# Designing a minibinder against a Grimontia nickel uptake protein

A phenylalanine sits on a strand of this target between an alanine and another phenylalanine, its ring facing a binding site that also holds valines and charged side chains. The target is the nickel uptake substrate-specific transmembrane region from Grimontia, possibly just one domain of it, and the binder is a 76-residue minibinder.

Target sequence: MKKTLATALLMLAASPVFAANTDITVVPVPGGAFVTVTQDGQPLEGTEVVTKPEIFGAKVTDDQGRAFFSASPQITQRVEFSVTDTDGHKVSQTRTIERRE

Starting binder: EPSIAELLAISVDFIQGKGASASSREDVLNFMVDLYRKAKRLGDTKAIKAVRDGFAAVRDKVDKKKFDAIVNPVLN

This is the structural model for those sequences.
């Protein structure tokens, strides 16, 4: 038969909710740190990495998910490096940053 | 603790990466200058040469005037 009344009911396809897995990696160096941010194993560009104490400032990651921090003053101290995703989840690492000689 | 050679490799790779900001490249270049000072302080002639080669490898990634202002004081 040539006519079928199709109910155009929009079926919600059950797409799995893809949980973002944001990671931060901090490589401490004397007087600073190299930071890499990934999400689901891929570089996360354009995200702001913040520090505590905040006197080390904040930096936005490059297209390889990286940022470099240079501490001022040059003293040995503990610094928390964190990123907050768009869902408000904070991911952080704290490292001891040794004074640059 | 990472060696001067290891820190230099990370630094050069960072500066050569696409999308690094000009200010971040300058900050890492200043860190490379500190590596150079450390190598000289230790009398480590291989590290001294390696950092000089590192400066050459990143030269074109930093504005010429900024590069010269950062690097020339430790070479002269």

That central ring is the target's F68, and the target's F34 offers another nearby. Every structure and binding effect described here is predicted by computation, and none is measured. Each trial mutates the binder and is compared with the running best, initially the starting design.

## Trial 1: G19→N

Q: Binder G19, in a loop, only grazes target D62 and D63. How would G19→N change the interaction?

A: It is predicted to weaken it. The asparagine hydrogen-bonds to the backbone of target D63, rests against D63 and Q64, and bonds to Q64 through its own backbone. Meanwhile, binder F31 loses contact with target F68. The polar gains may not repay that lost aromatic packing.

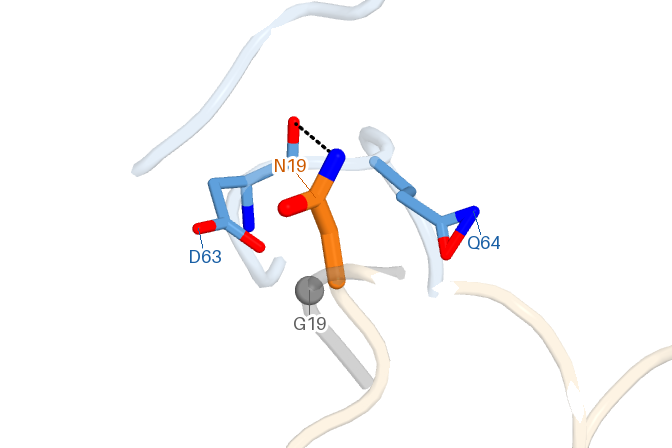
G19→N beside target D63 and Q64, with the old binder laid onto the new pose, the old side chain gray, the new one orange and target residues blue. The close-ups each come from a single predicted structure, whose polar contacts are dashed; the text follows the consensus of the predictions, so the two can differ.

## Trial 2: F14→R

Q: Binder F14, on helix 1, lies against target F34, R66, A67 and F68. Is F14→R bad news for binding?

A: Yes, predicted binding suffers badly, and no reliable pose emerges. Arginine probably cannot replace a nonpolar ring among the target's phenylalanines, and it brings positive charge toward target R66.

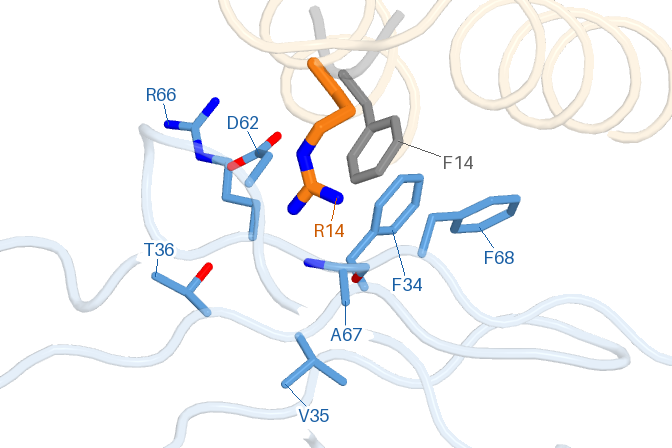
F14→R with target F34, V35, T36, D62, R66, A67 and F68.

## Trial 3: E26→I

Q: Binder E26, on helix 2, has no lasting contact with the target. Is binding impaired by E26→I?

A: No, it is predicted to be preserved. Isoleucine also stays clear of the target, which likely explains the tolerance. Binder D13 gains a backbone hydrogen bond to target R66, without evident benefit, and the mutation is not kept.

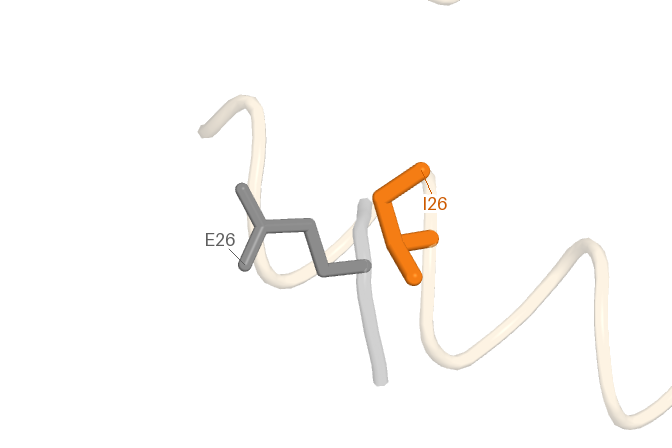
E26→I, with no target residue close enough to draw.

## Trial 4: F14→K

Q: Binder F14 spans target F34 and the stretch from R66 to F68. How would F14→K change the interaction?

A: It would greatly weaken the modelled interaction, leaving the binder's placement uncertain. Like arginine, lysine puts a flexible, charged chain where a flat ring was, and presumably fills that space poorly.

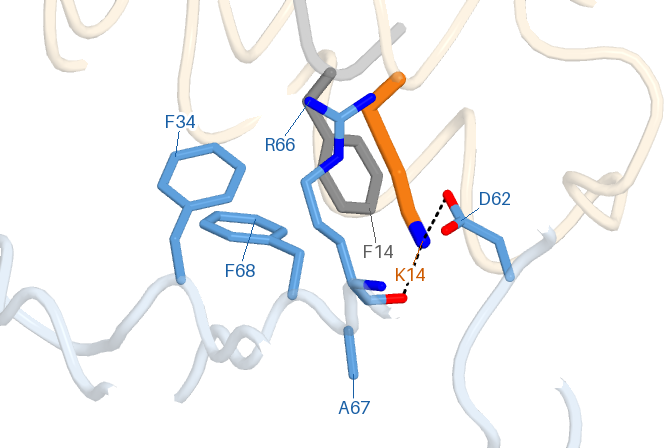
F14→K with target F34, D62, R66, A67 and F68.

## Trial 5: K18→F

Q: Binder K18, in the loop, just brushes target D63 and Q64. Is K18→F bad news for binding?

A: Yes, expected binding falls steeply, with no dependable pose. Such light contacts hardly explain the loss. Possibly the lysine's charge complements the acidic target loop, which has little to offer an aromatic ring.

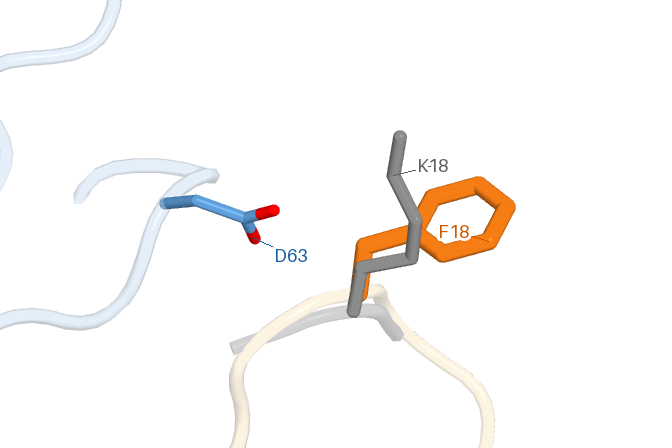
K18→F near target D63, with the variant laid onto the earlier design's pose.

## Trial 6: F14→A

Q: The ring of binder F14 meets target F34, R66, A67 and F68. Is binding impaired by F14→A?

A: Yes, severely in the prediction, and the complex cannot be placed with confidence. Alanine adds no charge, so unwelcome charge cannot account for all the substitutions here. Their shared feature is the missing ring, which suggests that its nonpolar bulk anchors the binder.

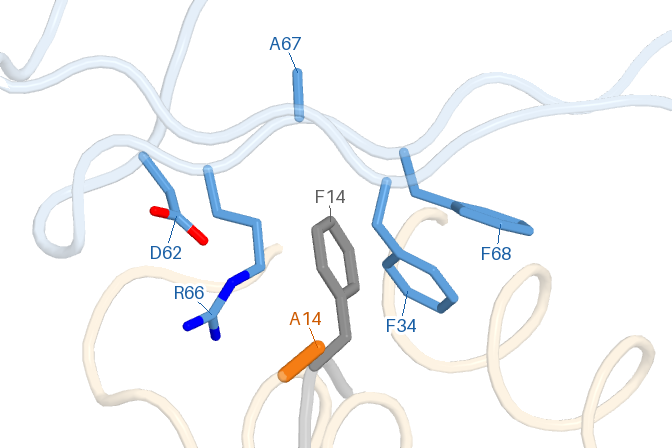
F14→A with target F34, D62, R66, A67 and F68.

## Trial 7: I10→P

Q: Binder I10, on helix 1, rests against target F34. How would I10→P change the interaction?

A: It likely wouldn't change the predicted binding. Proline only skims target F34, while binder F14 gains a backbone hydrogen bond to target R66. Proline usually disturbs helices, so the tolerance is surprising; perhaps isoleucine contributes little to begin with. The mutation is not kept.

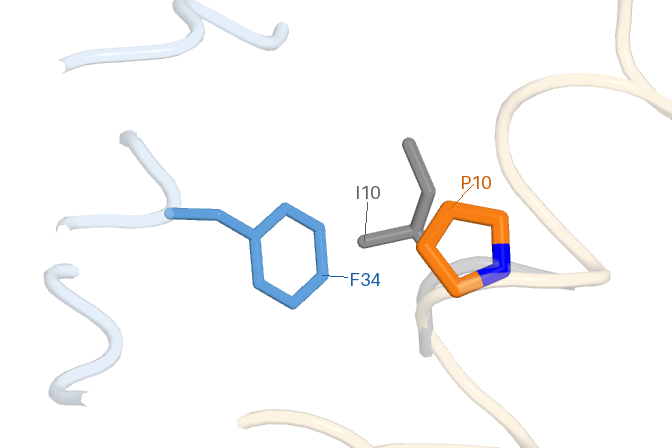
I10→P beside target F34.

## Trial 8: A20→L

Q: Binder A20, in the loop, makes faint contact with target D62. Is A20→L bad news for binding?

A: Yes, modelled binding drops sharply, and no trustworthy pose remains. A larger, oily side chain may crowd the loop or sit badly beside an aspartate, though the contacts do not settle the cause.

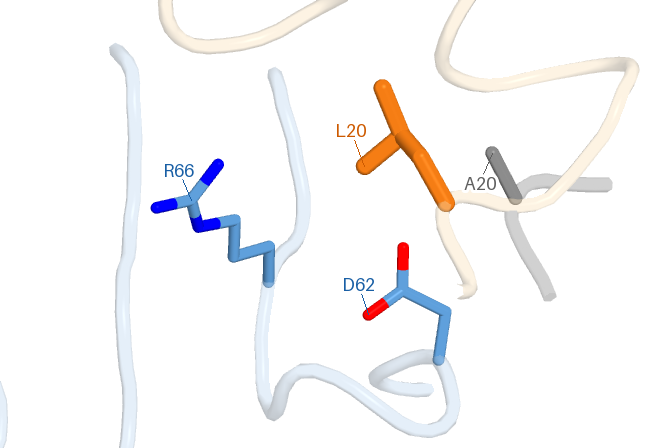
A20→L with target D62 and R66.

## Trial 9: I10→T

Q: Binder I10 packs against the ring of target F34. Is binding impaired by I10→T?

A: No, computed binding holds about level. Threonine, branched like isoleucine, still meets F34. Elsewhere, binder E1 leaves the like-charged target E98, and binder D34 stops packing against target R100. Modest contact at position 10 seems to serve about equally well, and the starting design remains the running best.

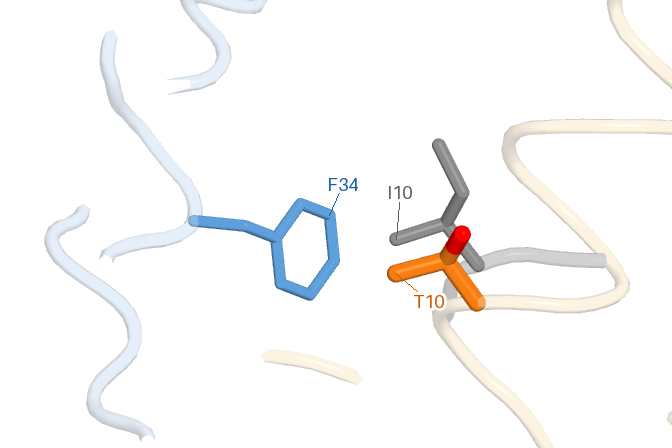
I10→T beside target F34.

## Trial 10: D27→A

Q: Binder D27, on helix 2, forms a salt bridge with target K59 and leans on target F68. How would D27→A change the interaction?

A: It is predicted to weaken it greatly, with no clear pose. Alanine has no charge to pair with K59 and less surface for F68. The salt bridge may help hold helix 2 in register.

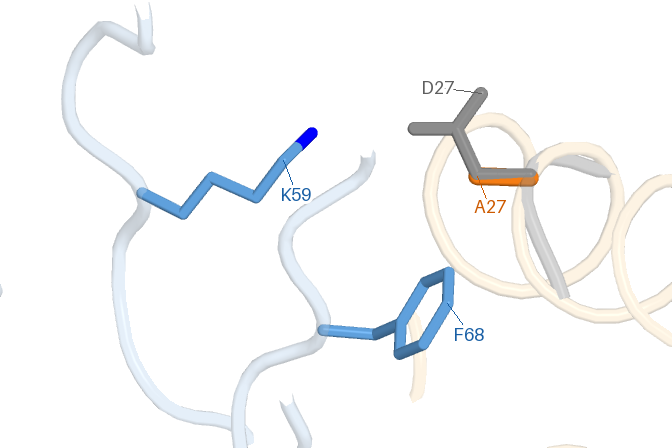
D27→A with target K59 and F68, the variant laid onto the earlier design's pose.

## Trial 11: K18→E

Q: Binder K18 lies at the fringe of target D63 and Q64. Is K18→E bad news for binding?

A: Yes, predicted binding suffers heavily, and the pose is unresolved. Glutamate could be repelled by target D62 and D63. Since neutral phenylalanine also fares badly, losing the positive charge is the more economical explanation, though still an inference.

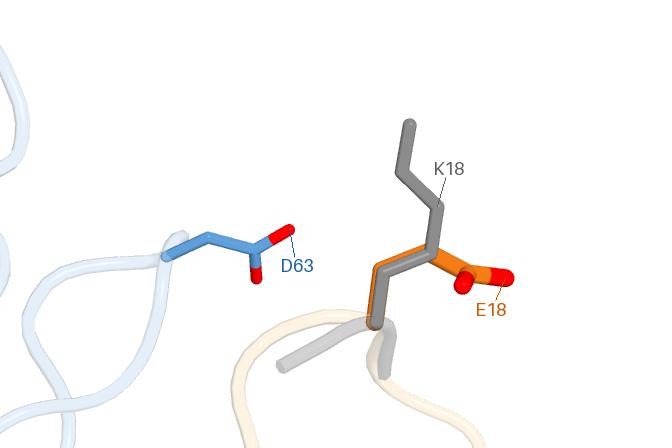
K18→E near target D63, with the variant laid onto the earlier design's pose.

## Trial 12: I10→M

Q: Binder I10 has target F34 as its packing partner. Is binding impaired by I10→M?

A: Not at all; it is predicted to be greatly enhanced. Methionine keeps F34 and also reaches target V27, although binder D34 no longer packs against target R100. Its long, flexible chain seems to cover nonpolar surface that isoleucine, proline and threonine all miss. I10→M is carried forward in the new running best.

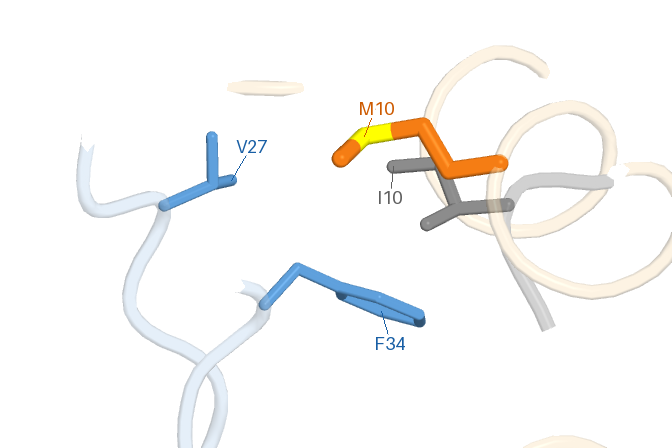
I10→M with target V27 and F34.

## Trial 13: V28→W

Q: Binder V28, on helix 2, nestles against target F34 and F68. How would V28→W change the interaction?

A: It would sharply weaken the computed interaction, and no convincing pose is found. Tryptophan's nonpolar character suits these neighbours, but its rigid double ring is probably too large for the space.

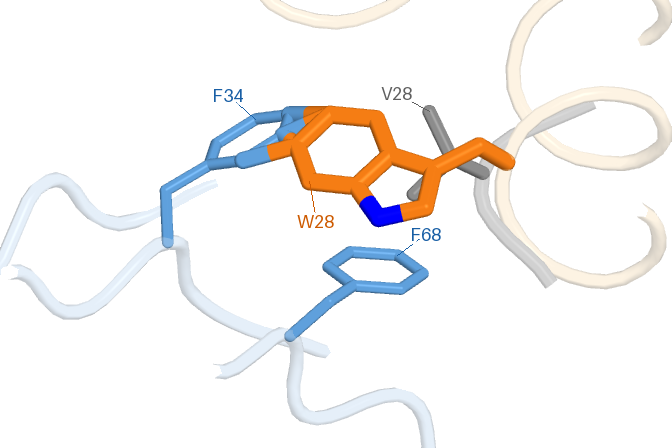
V28→W with target F34 and F68.

## Trial 14: S11→E

Q: Binder S11, on helix 1, lightly touches target F34. Is S11→E bad news for binding?

A: Yes, expected binding is much poorer. Glutamate presses against F34, while binder F31 leaves that ring for target G31, G32 and R100. A longer, charged side chain at the aromatic patch appears to disturb the packing around it.

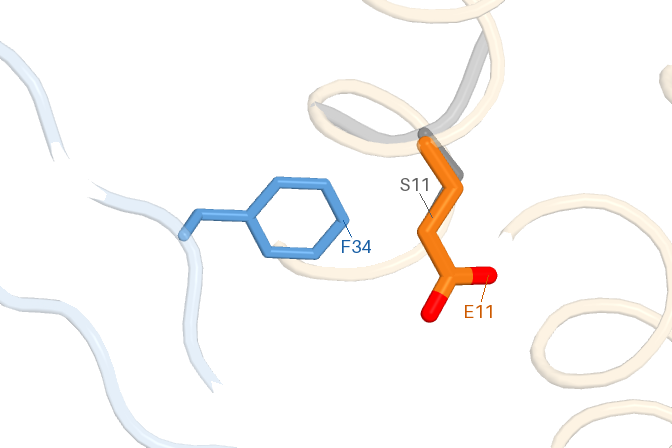
S11→E beside target F34.

## Trial 15: V28→L

Q: Binder V28 contacts the rings of target F34 and F68. Is binding impaired by V28→L?

A: Not at all; predicted binding improves. Leucine keeps the same partners, while binder F14 gives up its contact with target F34. The contacts alone do not explain the gain, but a little more volume may fill the space snugly without tryptophan's bulk. V28→L joins I10→M in the running best.

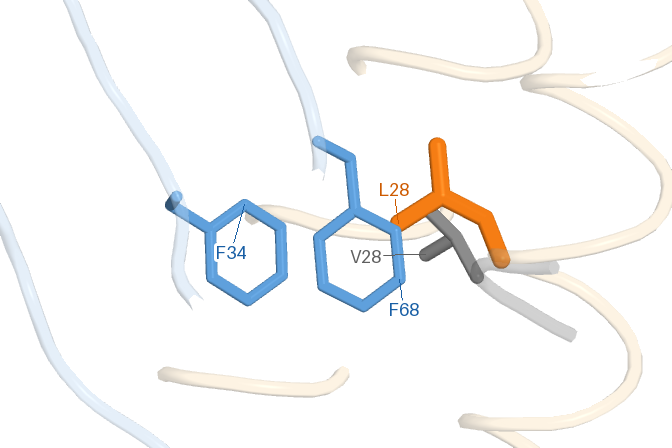
V28→L with target F34 and F68.

## Trial 16: D27→I

Q: In the running best, binder D27 pairs with the charge of target K59 and lies against target F68 and S70. How would D27→I change the interaction?

A: It would weaken it substantially, according to the prediction. Isoleucine retains F68 but loses the salt bridge and S70, and binder E1 approaches the like-charged target E98. With alanine also faring badly, the acidic group looks more valuable here than nonpolar packing.

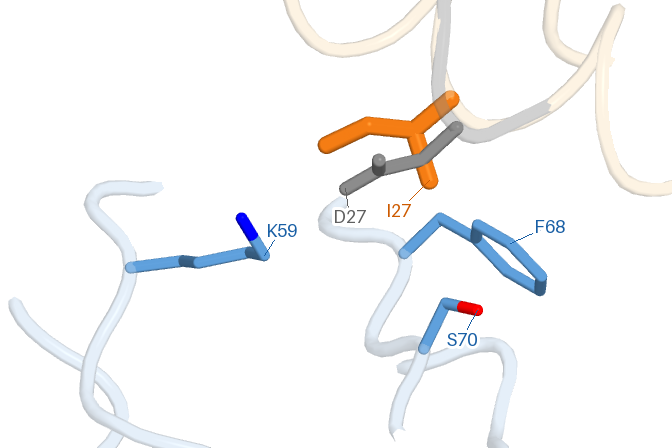
D27→I with target K59, F68 and S70.

## Trial 17: L28→G

Q: Binder L28 sits against target F34 and F68. Is L28→G bad news for binding?

A: Yes, modelled binding declines steeply. Glycine scarcely reaches F68. Binder F14 regains target F34, binder F31 trades that ring for target P30, and binder D34 packs against target R100 again. These shifts apparently cannot make up for the missing side chain, and glycine may also loosen the helix.

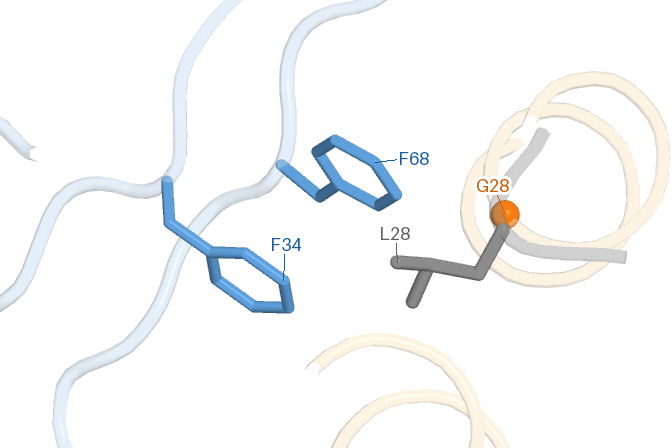
L28→G with target F34 and F68.

## What this target wants

The best design overall is I10→M/V28→L. It has a confidently modelled interface and is predicted to bind far better than the starting design.

Final binder: EPSIAELLAMSVDFIQGKGASASSREDLLNFMVDLYRKAKRLGDTKAIKAVRDGFAAVRDKVDKKKFDAIVNPVLN

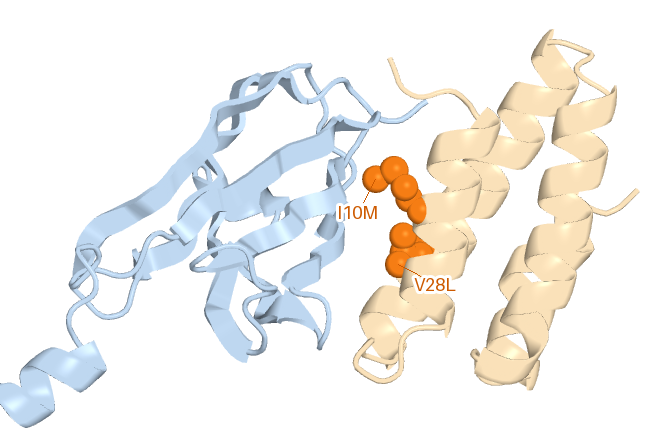
The final complex, with the target pale blue, the binder pale orange and the side chains that differ from the start as orange spheres.

The predictions favor nonpolar side chains of well-matched size over the target's F34, F68 and nearby valines. Binder position 10 does best with methionine, which reaches target V27 as well as F34. Position 14 favors its phenylalanine, lying against target R66, A67 and F68. Position 28 prefers leucine to valine, with glycine apparently too small and tryptophan too large. Binder L7 meets target V29, and binder F31 spans target V29, F34 and F68, though neither is tested by mutation.

Around this core, the predictions favor complementary charge, most clearly binder D27 paired with target K59. Binder D34 and R41 form salt bridges with target R100 and E101, also untested.

The changes to avoid, on these predictions, are removing the ring at binder position 14, removing the acid at 27 and placing glutamate at 11. The binder's loop is best left with K18, G19 and A20, since every mutation tried there lowers predicted binding, even one that adds hydrogen bonds.